The target was small ribosomal subunit protein uS8 from Lawsonia intracellularis.

Target sequence: MMTDPISDMLTRIRNAQLALHKDVAIPYSKIKYSIANILKEEGYINELTLNNGTITLYFKYYKGKAAIEGLRRISKSGRRVYVSTHDIPSVQNGLGICILSTSIGVIGCNKARCSKVGGELLCEVW

Starting nanobody, numbered sequentially along the chain: DVQLQESGGGLVQAGGSLRLSCAASGSISSMDFVGWWRQAPGKEREFVARILKSGSIYLADSVKGRFTISIDSAENTLALQMNRLKPEDTAVYYCFARYFPRYWGQGTQVTVSS

Folding the sequences together gives this model.
Amino acid sequence: MMTDPISDMLTRIRNAQLALHKDVAIPYSKIKYSIANILKEEGYINELTLNNGTITLYFKYYKGKAAIEGLRRISKSGRRVYVSTHDIPSVQNGLGICILSTSIGVIGCNKARCSKVGGELLCEVW
Amino acid sequence: DVQLQESGGGLVQAGGSLRLSCAASGSISSMDFVGWWRQAPGKEREFVARILKSGSIYLADSVKGRFTISIDSAENTLALQMNRLKPEDTAVYYCFARYFPRYWGQGTQVTVSS
Repeated sequence: MMTDPISDMLTRIRNAQLALHKDVAIPYSKIKYSIANILKEEGYINELTLNNGTITLYFKYYKGKAAIEGLRRISKSGRRVYVSTHDIPSVQNGLGICILSTSIGVIGCNKARCSKVGGELLCEVW
Repeated sequence: DVQLQESGGGLVQAGGSLRLSCAASGSISSMDFVGWWRQAPGKEREFVARILKSGSIYLADSVKGRFTISIDSAENTLALQMNRLKPEDTAVYYCFARYFPRYWGQGTQVTVSS
């Protein structure tokens, strides 16, 4: 059976925030850990930890509203989406981000544009 | 709540320079990121430049090599140095800060004539 670990990660985040939990546990993988670090750098989460094969993300809330307003899986099994540097989309007119798997690693769209690399468009966050 | 106030806009001939400034009521260094967006008549607001809390700087392709973004920690201001201005740079320029929630300034008009 094929699974999409990135979709699983995004679903866990979405569900935990709908329930207003302080954090969420996500099974470790290198790609998920890279995504989590990008979320922290861009200010979507307060912190993350990695302990015994589990990534824990600590959410930001302000008056009951989560810092992560939305999450969208783009490239999926059976329909991969690849973009060149010039075709990297602008999420929410630049207020959101997208995350790519590139030759230099899993990085945010801002770094991808700076490094002049394209890749697989994994997800969008706003 | 953080309040942002832009200044430094005006009318300039093509090829000229302007320096925009944004004063903030809260500490700019504590924001997740700060930056500039602009909106030309009849167009959507578009990204110009940002500085992340880490110090990483990102600029739109249309302004690379011409615009420089910086923070003056002593004055608690965000600046945008705009060189080699073109008529297509004509827009209202907005200061933006994110320390969840998002904060916008009122905007300052920049007009570049040929």

All structures and binding outcomes here were computed, and none was checked by experiment.

The first round made the swaps F96W/F100A in the binder's CDR3. F96 had rested against target L95, while F100 had spread across target Y61, Y62 and K65 to A67. The pair was predicted to weaken binding severely, and the starting design remained the running best. No reliable binding arrangement emerged. Alanine probably left a broad surface uncovered, though tryptophan may also have been too bulky beside L95.

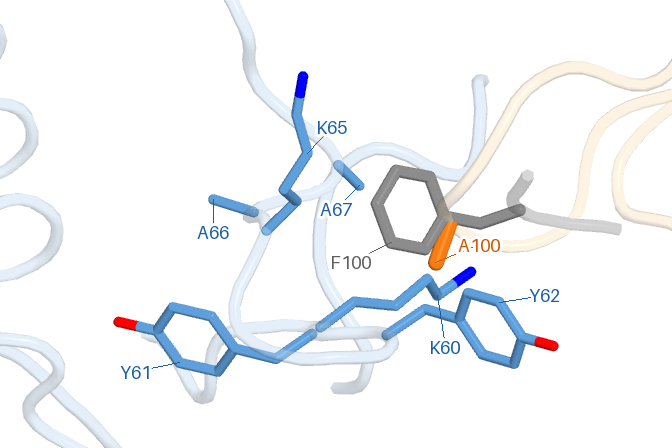
Binder swap F100A near target K60 to Y62 and K65 to A67, with the old side chain gray, the new one orange and target residues blue. These views use one predicted model apiece and draw its polar contacts as dashes; the discussion ignores those that don't recur across predictions.

Next came S56Y/R98I. S56, in CDR2, had no consistent partner, whereas R98, in CDR3, had hydrogen-bonded to the backbone of target E42 and A67 and leaned on Y44. This variant was expected to reduce affinity sharply and was dropped. It too could not be placed on the target with confidence. Isoleucine cannot replace arginine's side-chain hydrogen bonds, a likely cost, although the added tyrosine could have contributed.

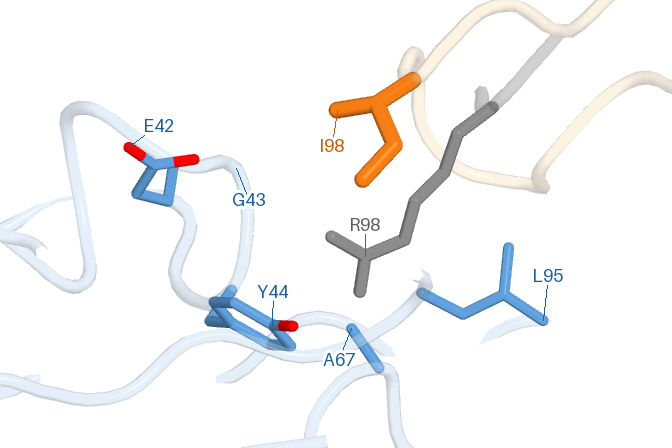
Binder swap R98I near target E42, G43, Y44, A67 and L95.

Round three tried F33M/R102H at the margins of the interface. F33, in CDR1, had grazed target E42, and R102, in CDR3, had brushed target E69, L95 and W126. The change was predicted to be neutral, so the running best stood. M33 made no lasting contact, H102 only skimmed E69, and binder R98 gained a hydrogen bond to the L95 backbone. Apparently neither original side chain contributed much at this stage.

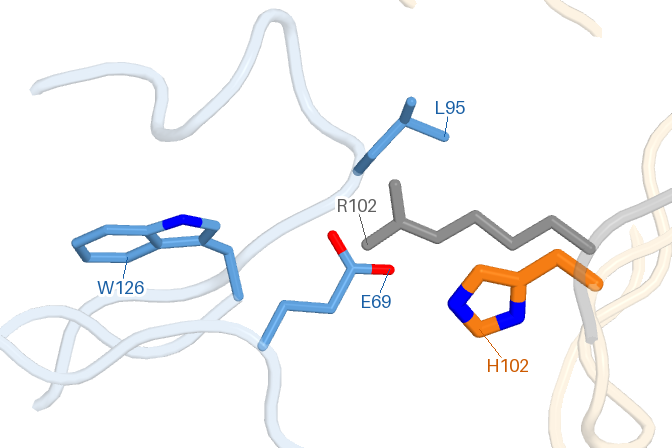
Binder swap R102H near target E69, L95 and W126.

In round four, I57T/Y58D altered CDR2, where I57 had lightly touched target C114 and Y58 had lain against N110 and C114. Together the swaps were predicted to strengthen binding, and the variant became the running best. T57 had no regular partner, but D58 stayed against target N110 and added a hydrogen bond to it. Binder F100 also exchanged target K65 for K60. A short carboxylate plausibly suited the asparagine's amide better than a ring did, though the swaps were not tested separately.

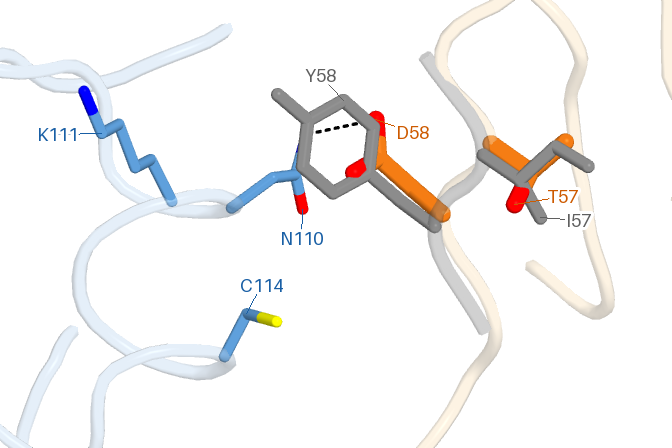
Binder swaps Y58D and I57T near target N110, K111 and C114.

Round five returned to CDR3 with R98E/F100M. R98 had been bonding to the backbone of target E42, G43 and A67 and touching Y44, and F100 had covered target K60 to Y62, A66 and A67. The prediction was strongly deleterious, and the pair was discarded. M100 kept most of the ring's partners, but E98 merely grazed E42. Binder R45 lost its backbone hydrogen bond to target N93, and binder R102 its salt bridge to E69. Charge reversal seemed the likelier culprit, since glutamate cannot donate to backbone carbonyls and would be repelled by E42.

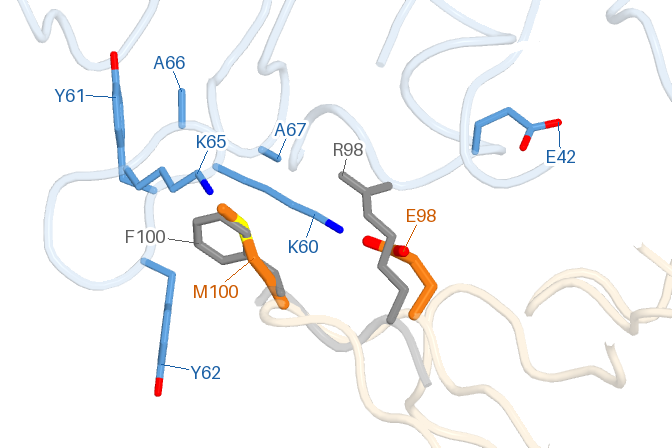
Binder swaps F100M and R98E near target E42, K60 to Y62 and K65 to A67.

F33K/D58T followed, replacing a ring that just reached target E42 and the aspartate bonded to target N110. The combination was expected to reduce affinity and was not kept. K33 formed a salt bridge with E42, and binder L52 also met that glutamate. However, T58 touched N110 without a hydrogen bond, and the bonds from binder R98 to the E42 backbone and from R45 to target N93 disappeared. The new charge pair apparently did not repay those losses.

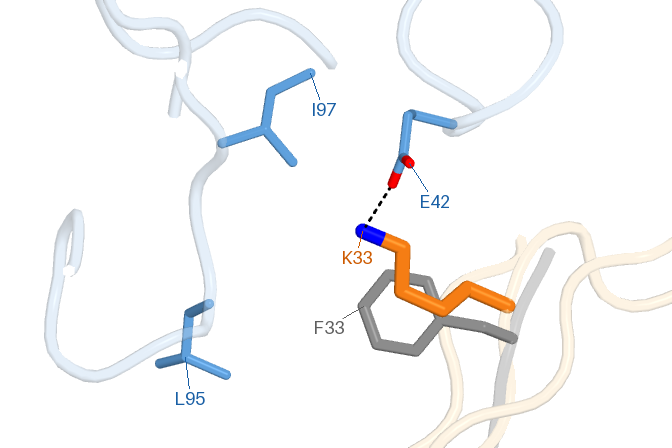
Binder swap F33K near target E42, L95 and I97.

Round seven combined L52F/D58T in CDR2, where L52 had sat against target E41 and D58 had bonded to N110. Binding was predicted to weaken, leaving the running best unchanged. F52 lay against N110 instead, which T58 now scarcely reached. Binder R50 gave up its salt bridge to target E42 and gained a hydrogen bond to the G94 backbone. The larger ring may have disturbed this polar cluster, but the loss of the aspartate could also explain the result.

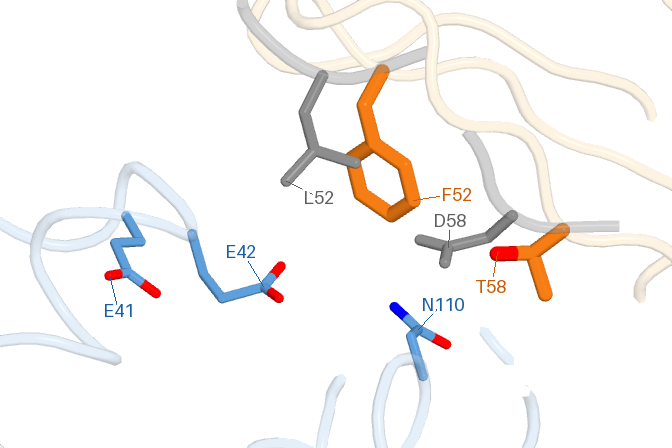
Binder swaps L52F and D58T near target E41, E42 and N110.

Round eight made a single swap in CDR1, D32Y. The aspartate had nestled against target G43 and formed a salt bridge with K60. The swap was predicted to be deleterious and was set aside. Tyrosine kept the G43 contact but offered K60 only a hydrogen bond, and the salt bridge from binder R50 to target E42 was lost too. This suggested that a compact, negatively charged side chain suited the spot beside the lysine.

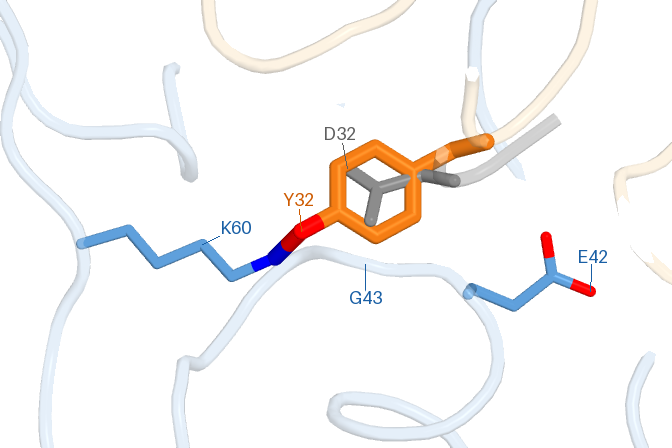
Binder swap D32Y near target E42, G43 and K60.

Then came F96V/R98Y, at the binder's ring on target L95 and its arginine bonded to the backbone of target E42, G43 and A67. Affinity was expected to fall, and neither swap was retained. V96 lost L95, while Y98 touched and bonded to G43 alone. Binder R102 traded its salt bridge with target E69 for contact and a backbone bond with L95, and F100 regained target K65. Binder W37 and R45 both lost their bonds to target N93. Valine was probably too short, and tyrosine only a partial substitute for arginine's several donors.

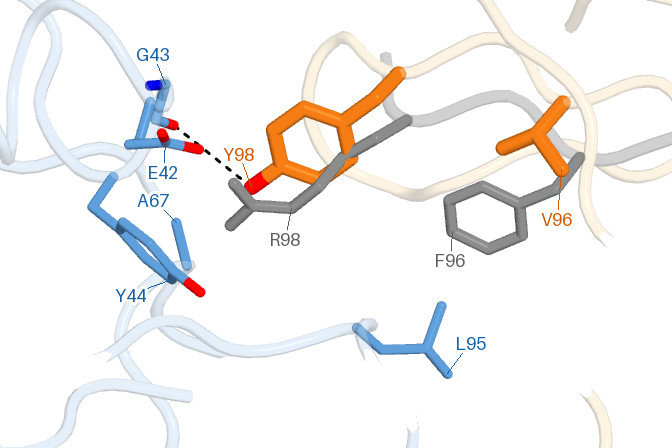
Binder swaps R98Y and F96V near target E42, G43, Y44, A67 and L95.

Round ten paired D58T/P101F. D58 had its hydrogen bond to target N110, and P101, in CDR3, had rested on target Y62. The pair was predicted to weaken binding, so the running best held. F101 reached both Y62 and K65, and binder R102 settled against target L95, but F100 lost target A67 and T58 made no hydrogen bond. Every variant carrying D58T had now fared worse, which cast suspicion on that swap without isolating it.

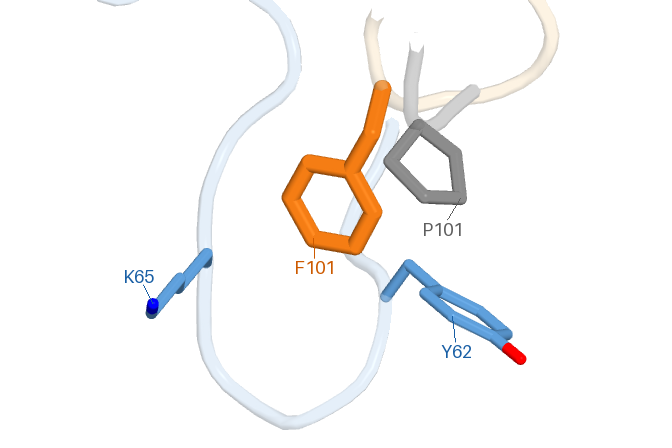
Binder swap P101F near target Y62 and K65.

In round eleven the swaps were S56T/F100Y. S56 had lacked a stable contact, and F100 had covered target K60 to Y62, A66 and A67. This pair was expected to enhance affinity and was carried forward as the running best. T56 brushed target E41, and Y100 kept K60 to Y62 while leaving the two alanines. The contacts did not explain the gain, although tyrosine did preserve a ring against the target's aromatic patch.

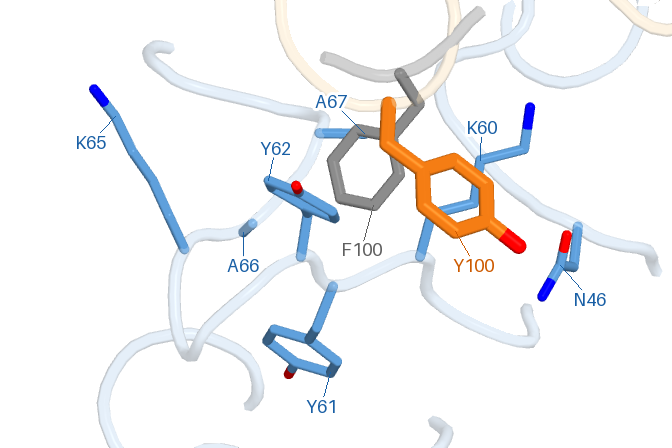
Binder swap F100Y near target N46, K60 to Y62 and K65 to A67.

Round twelve introduced D32N/F96Y, changing the binder's partner for target G43 and K60 and its ring against L95. A large loss of affinity was predicted, and the variant was rejected. Both residues kept their neighbors, but N32 made a hydrogen bond to K60 in place of the salt bridge. Losing that charge probably hurt, as with D32Y, and a hydroxyl beside the nonpolar L95 may have added to the cost.

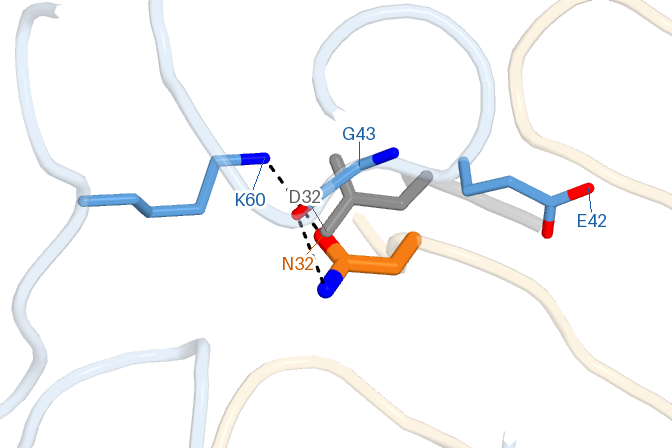
Binder swap D32N near target E42, G43 and K60.

F33Y/L52Y came next. F33 had been skimming target E42 and L95, and L52 had lain against E41. The swaps were predicted to be deleterious and went no further. Y33 behaved like the original, while Y52 lay against E42 and hydrogen-bonded to it and to N110. Binder R50 and D58 gained bonds to the target's G94 backbone and N110, respectively, but R50 lost its E42 salt bridge and R102 its hydrogen bond to target Q92. As with L52F, a ring at 52 seemed to disrupt the R50 charge pair.

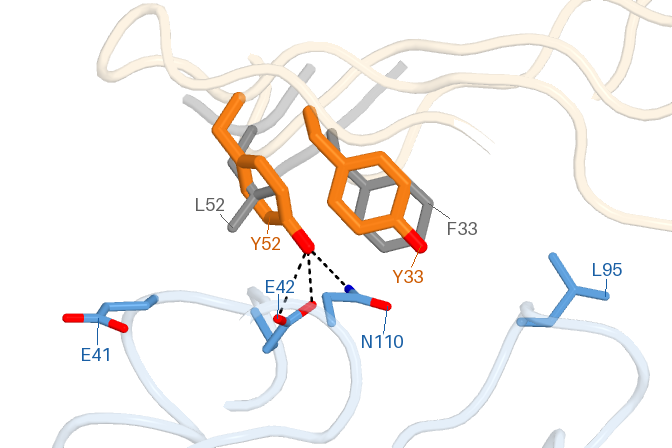
Binder swaps L52Y and F33Y near target E41, E42, L95 and N110.

Round fourteen tested L52M/S54T in CDR2, where L52 had pressed against target E41 and S54 had only grazed it. Binding was predicted to weaken greatly, and the running best stayed. M52 shifted to E42, T54 made no persistent contact, and binder R102 lost its bond to target Q92. These modest changes did not account for so large a drop.

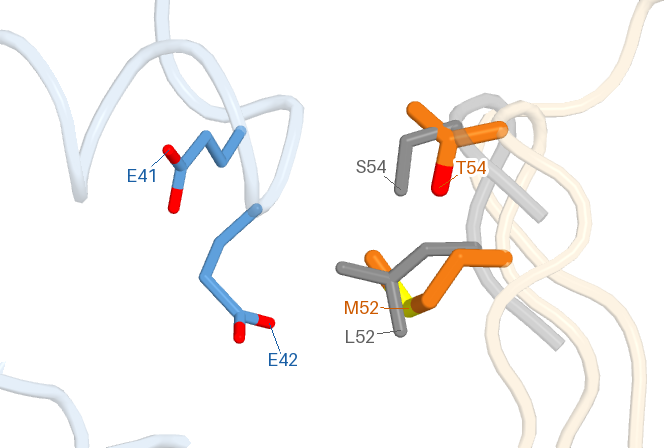
Binder swaps L52M and S54T near target E41 and E42.

Round fifteen changed two aspartates with D32S/D58E. D32 had touched target G43 and paired with K60, while D58 now rested against N110 without a hydrogen bond. The variant was expected to reduce affinity steeply and was abandoned. S32 made only glancing contacts, whereas E58 stayed on N110. Binder Y100 gained a hydrogen bond to target N46, and R102 lost the one to Q92. The missing K60 salt bridge was again the likeliest cause, though the longer glutamate could not be cleared.

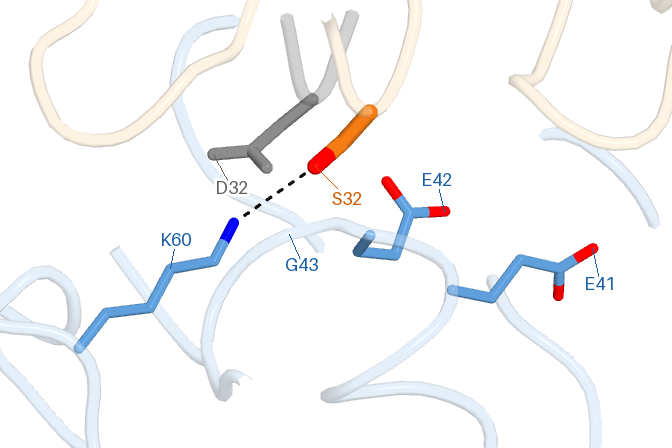
Binder swap D32S near target E41, E42, G43 and K60.

In round sixteen, T56P/R98G replaced a threonine that brushed target E41 and an arginine that lay against Y44. The pair was predicted to be highly deleterious and was not adopted. Neither new residue held a contact, and the binder shifted on the target. Its Y99 moved against target Y44 and hydrogen-bonded to it, while L52 lost target E41 and R102 its bond to Q92. Removing the arginine probably cost an anchor, and proline may have distorted CDR2.

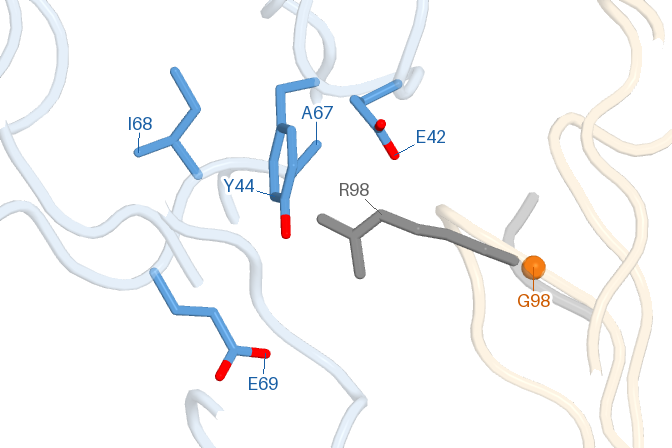
Binder swap R98G near target E42, Y44 and A67 to E69.

Round seventeen made the lone swap P101I, at the CDR3 proline resting on target Y62. It was predicted to strengthen binding and became the running best. I101 kept the Y62 contact, and binder L52 added one with target E42. The contacts revealed little about why, but a branched nonpolar side chain may have fitted the ring better, or losing proline may have let the loop relax.

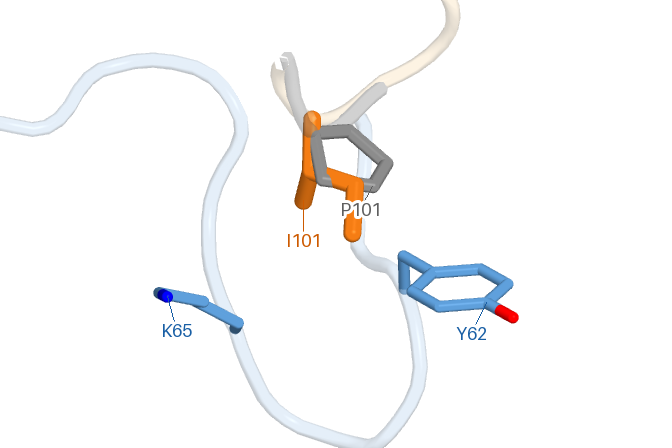
Binder swap P101I near target Y62 and K65.

That design was the best overall. It carried S56T/I57T/Y58D/F100Y/P101I, had a confidently modelled interface, and was predicted to bind far better than the starting nanobody.

Final sequence: DVQLQESGGGLVQAGGSLRLSCAASGSISSMDFVGWWRQAPGKEREFVARILKSGTTDLADSVKGRFTISIDSAENTLALQMNRLKPEDTAVYYCFARYYIRYWGQGTQVTVSS

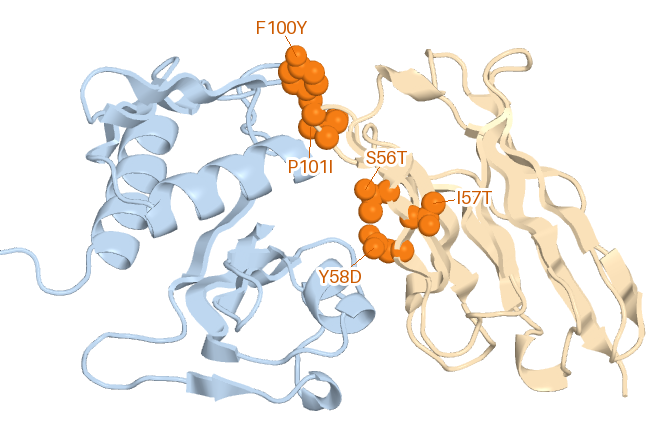
The final complex, with the target pale blue, the binder pale orange and side chains that differ from the start shown as orange spheres.

Taken together, the predictions favored a binder that covered two nonpolar patches and matched the polar groups around them. Target L95 was met by binder F96 and the framework's W37 and W104. The patch around target Y61 and Y62 suited an aromatic residue at binder position 100 and isoleucine at 101. Among the polar contacts, they favored D32 opposite target K60, R98 against Y44 and the E42 backbone, and R50 paired with the E42 side chain. Binder W37, E44 and R45 held target N93, and R102 reached E69 and Q92, although histidine had been tolerated there early on. Leucine at 52 was preferred beside target E41 and E42, and aspartate at 58 beside N110, even though its hydrogen bond was absent from the final model.

The predictions argued against removing the charge at 32, the clearest warning because one swap isolated it. Variants replacing R98, F96, L52 or D58, or losing the ring at 100, also all fared worse, though always with a second swap present. New hydrogen bonds or salt bridges were generally not favored when they came at the expense of existing ones.